A tryptophan on one of the target's helices marks this binding site, among other aromatic side chains and with charged patches to either side. The target is a thioredoxin related protein from Gammaproteobacteria, and the binder is a nanobody.

Target sequence: MNIVNYSTLRAIEIADLFHQCVHSIDTSVYSNEQQEAWAITPPDYQKWASRLLIKKPYLAIIDGRVAGFIELDPDGHIDCMYTCVDFQRRGVAKALFDHILAIATNSGIKRLYVEASIIAKPLFEKFGFETLQENSIERNQQILTNFSMQKLL

Starting nanobody: QVQLVESGGGMVQPGGSLRLSCAASGFTFSHRFMSWVRRAPGKGPEWVSDISPDGEYIYYADSVKGRFTISRDNAKNTLYLQMNSLKPEDTALYYCVKILMMTPGGFASWGQGTQVTVSS

Predicted starting complex, target first:
Amino acid sequence: MNIVNYSTLRAIEIADLFHQCVHSIDTSVYSNEQQEAWAITPPDYQKWASRLLIKKPYLAIIDGRVAGFIELDPDGHIDCMYTCVDFQRRGVAKALFDHILAIATNSGIKRLYVEASIIAKPLFEKFGFETLQENSIERNQQILTNFSMQKLL
Amino acid sequence: QVQLVESGGGMVQPGGSLRLSCAASGFTFSHRFMSWVRRAPGKGPEWVSDISPDGEYIYYADSVKGRFTISRDNAKNTLYLQMNSLKPEDTALYYCVKILMMTPGGFASWGQGTQVTVSS
């Protein structure tokens, strides 16, 4: 497994990985309507290509395929992080996190932070993040929950 | 604490113009993709426009193309929506939105909204 910089040749694959990850979540946790609002079908490849030129995520490569990606903003914000369902339990998430942790430390970043879903929260807890706040927003008669989390470096 | 405060709404006749503003605080505004979303009476949220952190990539819903212009001032942490040639179907509560990719529905911090009413 290699962690590499973003290449524009990977844009479609990254968009498809995100869509697959979201739509693979158990519908008892996030409904089909919530998943579709999160990741439209088909992916908007033009918007993804534009985003990725700005965000330039780090990629995990296994067998020539993108196994996962992570976006790190210059202020320590983790804006997006997903791992391919086909490569689960291969240490992809840890390898991506360890990579951006080293970059953050070497750049003098003092704080990593994220707005995590209910599904992602346990992963960030495992990486040593603490929950600062539970956020709940009512939309379409549903309560949507995320968690503001941080790791001090 | 993240805050998004919309302003500039009001009542206007068809064909009129309004400029919405959104004052942002509590996050690094210049690093975030931002959006305008509207909610007409009795309807769910409708996406209006997106803008990239540097303002280089801009997208519009078909219903507003050519009439609305999104912009941002990163020095003032402010998002704008210039609305021209307004129609009655543009009547809605307009929200400034910081998009999150790791939260369902792309929901982020939403402001309280600013009301736009287009009527004769």

Every structure and outcome here is a computed prediction, and none is a laboratory measurement. Numbering runs sequentially along each chain and follows no antibody scheme.

That tryptophan is target W38, and the nanobody's CDR3 loop lies against it. CDR1 meets the target loop spanning D73 to H77, while CDR2 follows the helix bearing K47, S50 and I54. Each step edits the best design so far, called the baseline, and is judged against it.

Q: Binder F33, in CDR1, rests against target R51, I54 and K55. How does F33T fare?

A: It scores below the baseline, so F33 stays. The threonine only grazes target R51, and the pose shifts. Binder T28 loses its hydrogen bond to target D75, while binder R32 gives up its salt bridge to target D73 and ends up near the like charge of K55. Threonine is probably too short to cover the helix surface that the ring spans.

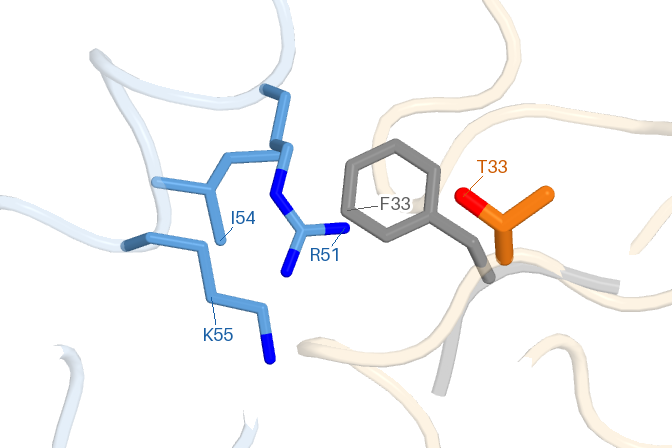
F33T beside target R51, I54 and K55, with the old side chain in gray, the new one in orange and target residues in blue. Throughout, dashed lines are the polar contacts of just the one model drawn; only those that persist from model to model count as bonds in the text.

Q: In CDR3, binder M102 nestles against target C80, M81 and F124. What follows from M102F?

A: A large predicted loss, and the edit is dropped. The nanobody can no longer be placed with confidence. Both side chains are hydrophobic, so shape is the likely problem: methionine can bend into a space that may not admit a rigid ring.

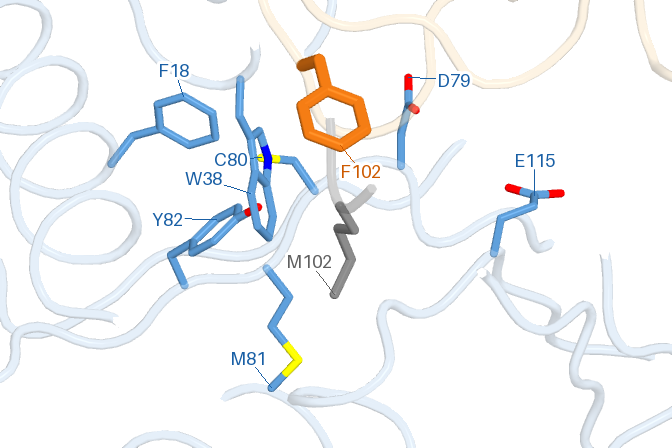
M102F laid onto the earlier design's pose, with target residues including C80, M81 and Y82.

Q: Binder R32, in CDR1, forms salt bridges with target D73 and D75 and hydrogen bonds with H77 and Y113. Where does R32Y land?

A: Below the baseline, which keeps its arginine. Tyrosine hydrogen bonds to target D73 and H77 and still leans on H77, but the salt bridges disappear, as does the bond from binder T28 to target D75. A neutral ring may suit this acidic loop less well than a flexible, positive side chain.

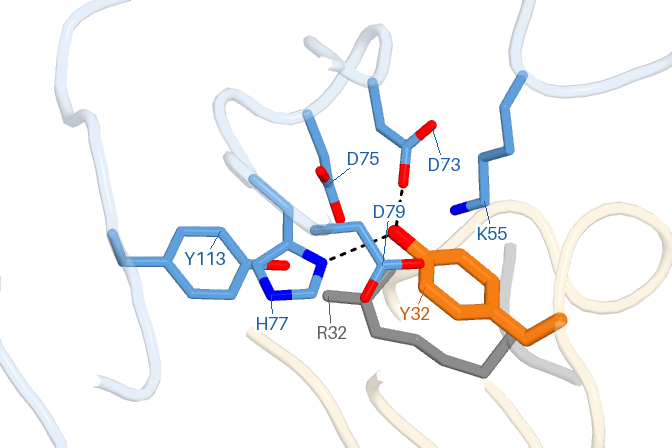
R32Y with target residues including D73, D75, H77 and Y113.

Q: Binder A108, in CDR3, makes only glancing contact with target I137. What does A108G do?

A: It brings a predicted gain and joins the baseline. Glycine itself has no lasting contact with the target. Elsewhere, binder Y59 gains a hydrogen bond to the backbone of target Q46 and binder M102 reaches target V114, although binder R32 loses its salt bridge to target D73. The benefit seems indirect, perhaps because glycine's backbone freedom lets CDR3 settle differently.

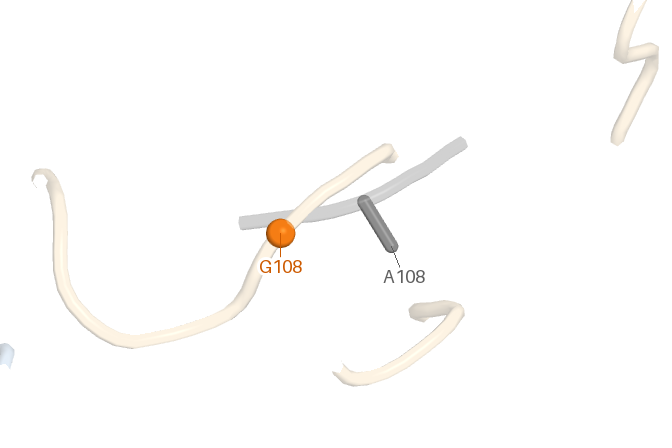
A108G, with no target residue close enough to be drawn.

Q: Next along CDR3, binder S109 has no consistent partner on the target. How does S109T compare?

A: It scores about level with the baseline, and serine is retained. Threonine finds no steady partner either, which suggests that an extra methyl group here matters little to the interface.

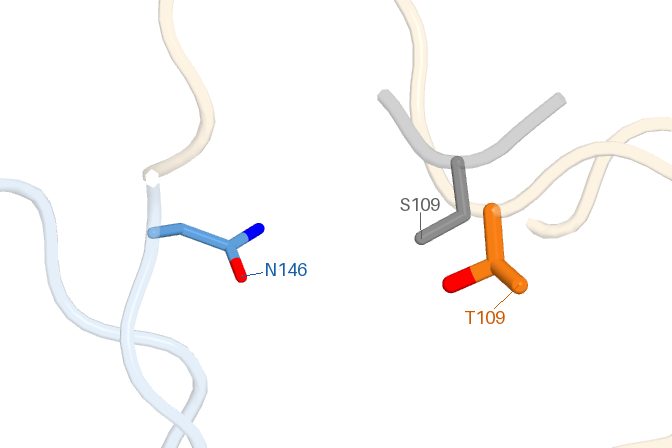
S109T shown with target N146.

Q: Binder M101, in CDR3, sits among target F18, W48, R51 and C80, and its backbone hydrogen bonds to target W38 and Y82. What is the effect of M101Y?

A: The variant scores far below the baseline and is set aside. Tyrosine adds a hydrogen bond to target R51 but loses the contact with W48 and the backbone bond to W38. Binder M102 and T103 also lose their hydrogen bonds to target S117 and N146, respectively. A bulky ring in this pocket probably nudges the neighboring backbone out of position.

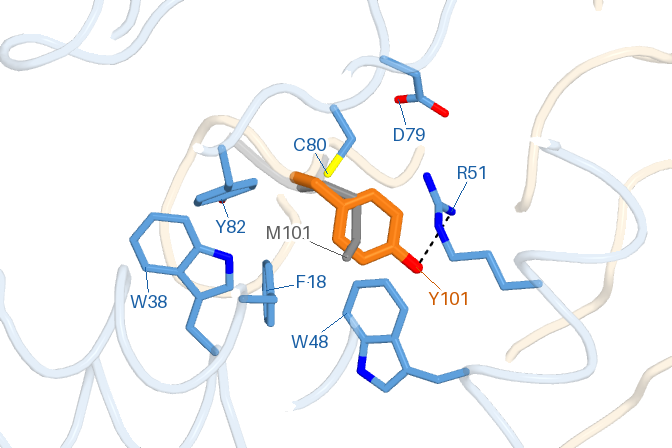
M101Y among target residues including F18, W38, W48, R51 and Y82.

Q: Binder P104, also in CDR3, lies against the rings of target Y30 and W38. What happens with P104I?

A: The predicted loss is large, so proline remains. Isoleucine keeps those partners and adds target Q34 and L144, and binder R32 forms salt bridges with target D73 and D75. However, binder W47 leaves target K47, and binder T103 loses its bond to target N146. The added contacts apparently cannot replace the loop shape that proline's ring imposes.

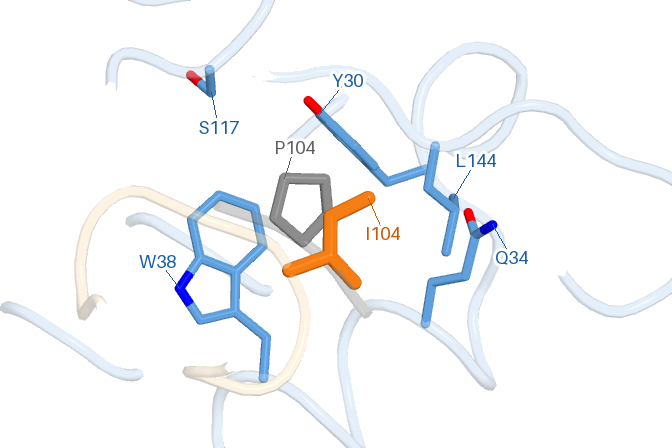
P104I with target Y30, Q34, W38, S117 and L144.

Q: Near the start of CDR3, binder L100 leans on target E115. How does L100R score?

A: Far below the baseline, and leucine is kept. No reliable pose emerges. Although arginine could in principle pair with the glutamate, there may be too little room here for a longer side chain whose charge is costly to bury.

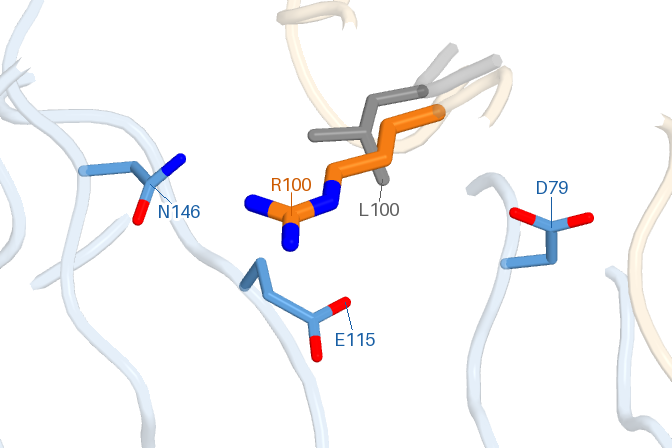
L100R near target D79, E115 and N146.

Q: P104A puts a small side chain where the binder's proline meets target Y30 and W38. What is the result?

A: A large predicted loss leaves the baseline unchanged. The binder's placement becomes too uncertain for contacts to be assigned. Since alanine and the larger isoleucine both fall short, size alone is an unlikely explanation, and proline's backbone constraint is a better candidate.

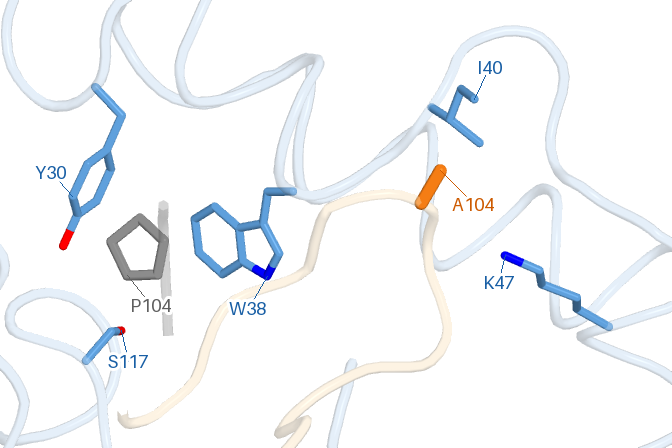
P104A laid onto the earlier design's pose, with target residues including Y30, W38 and S117.

Q: Binder Y59, in CDR2, lies along target K47 and S50, hydrogen bonding to S50 and to the backbone of Q46. What comes of Y59Q?

A: It scores below the baseline and is not carried forward. Glutamine trades those contacts for a hydrogen bond to target D44. Binder Y57 picks up target D44, Q46 and K47, but binder H31, F33 and W47 each lose some packing. Glutamine can offer a polar tip, yet it likely lacks the broad face that steadies tyrosine on this helix.

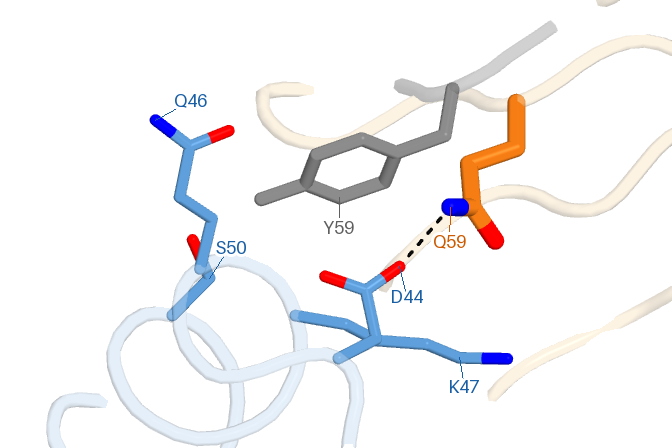
Y59Q beside target D44, Q46, K47 and S50.

Q: P104G removes the binder side chain that touches target Y30 and W38. How does the design respond?

A: It falls far below the baseline, and P104 stays. The prediction settles on no trustworthy pose. Glycine offers neither a ring for the aromatic side chains nor any backbone restraint, which fits the reading that this turn depends on proline's particular geometry.

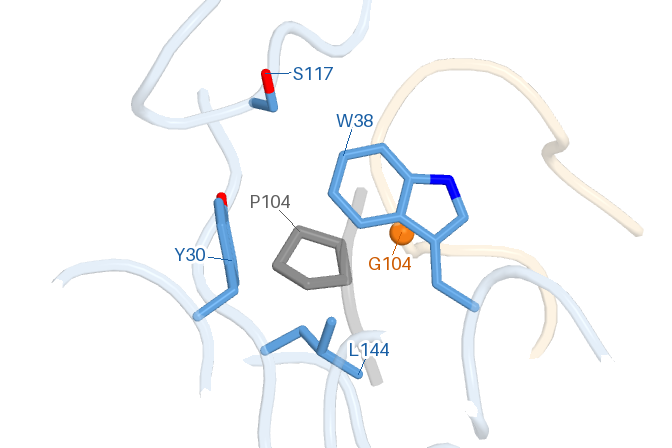
P104G with target Y30, W38, S117 and L144.

Q: In CDR1, binder H31 touches target P74 and D75, and its backbone hydrogen bonds to target K55. Where does H31Y place?

A: It scores above the baseline, which now carries H31Y/A108G. Tyrosine preserves the histidine's contacts and extends its packing to target D73. The larger ring probably covers more of this target loop without disturbing the backbone bond.

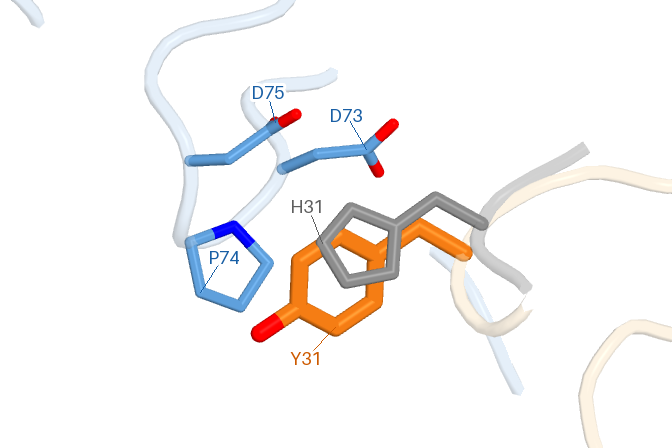
H31Y beside target D73, P74 and D75.

Q: Binder M101 occupies the pocket lined by target F18, W48, R51 and C80, with backbone bonds to W38 and Y82. What does M101W bring?

A: A large predicted loss, so methionine holds its place. Tryptophan touches the same pocket residues, but the backbone bond to target W38 is gone, along with the bond from binder Y59 to target Q46. Tyrosine also breaks the W38 bond, suggesting that large rings fit here only by displacing the loop.

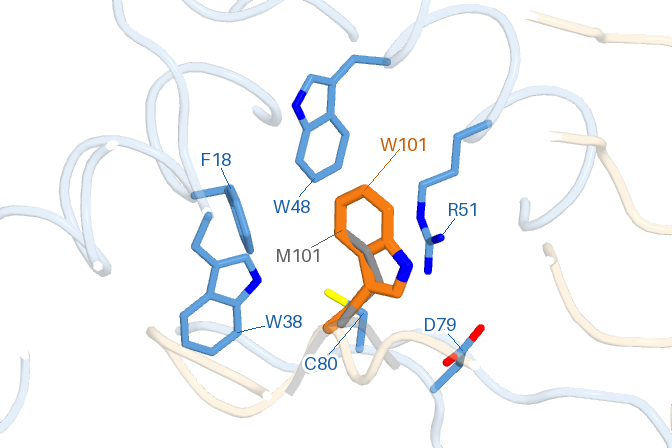
M101W among target residues including F18, W38, W48, R51 and C80.

Q: Binder G105, in CDR3, just brushes target Q34, A37, W38 and L144. How does G105W turn out?

A: The outcome is essentially unchanged, and the baseline keeps glycine. Tryptophan rests on target A37, R139 and L144, and binder M102 gains contact with target D79. There seems to be room for bulk here, but the contacts do not explain why it earns nothing.

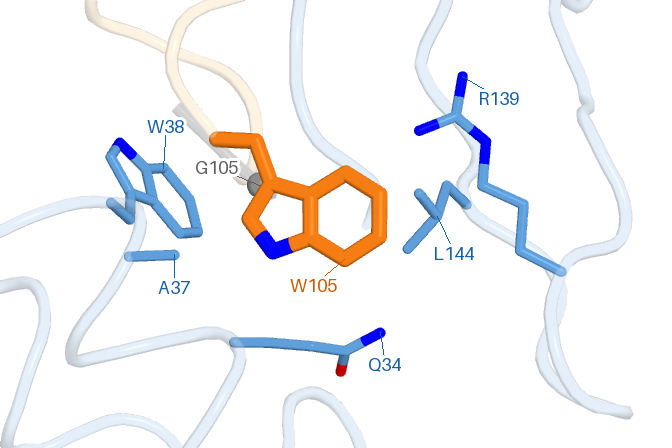
G105W with target Q34, A37, W38, R139 and L144.

Q: In the H31Y/A108G baseline, binder R32 simply rests against target H77. What does R32Y do in this setting?

A: It scores far below the baseline, so arginine stays, and this time no dependable pose is found. Lost salt bridges cannot be the whole explanation, because this baseline shows none at R32. Arginine's flexibility or its general attraction to the acidic loop may matter in both settings, though the contacts leave the steeper drop unexplained.

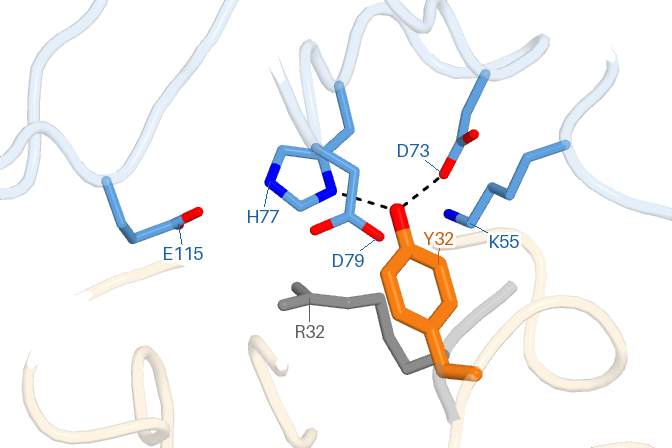
R32Y with target K55, D73, H77, D79 and E115.

The best design of the series is H31Y/A108G. It scores far above the starting nanobody, and its interface is predicted with confidence.

Final nanobody: QVQLVESGGGMVQPGGSLRLSCAASGFTFSYRFMSWVRRAPGKGPEWVSDISPDGEYIYYADSVKGRFTISRDNAKNTLYLQMNSLKPEDTALYYCVKILMMTPGGFGSWGQGTQVTVSS

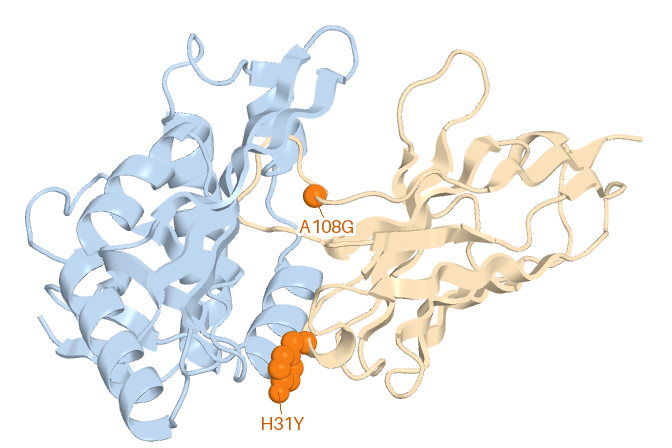
The whole final complex, with the target in pale blue, the binder in pale orange and the H31Y/A108G positions as orange spheres.

Against this target, the predictions favor a closely fitted, largely hydrophobic CDR3. Binder L100 rests on target E115, and flexible methionines follow: M101 among target F18, W48, R51 and C80, and M102 against target C80, M81, Y82, V114 and F124. Binder P104 meets target Y30 and W38, while hydrogen bonds tie the loop to target W38, Y82, S117 and N146. Glycine is preferred to alanine at binder position 108, whereas tryptophan at 105 and threonine at 109 make little difference.

Around that core, the predictions favor aromatic side chains: binder Y31 on the target loop at D73 to D75, and binder F33 and Y59 along the helix from target Q46 to K55. Arginine is preferred to tyrosine at binder position 32, beside target H77. The changes to avoid in the binder are large rings in place of either methionine, arginine at 100, replacement of the proline at 104, and smaller polar side chains at 33 or 59.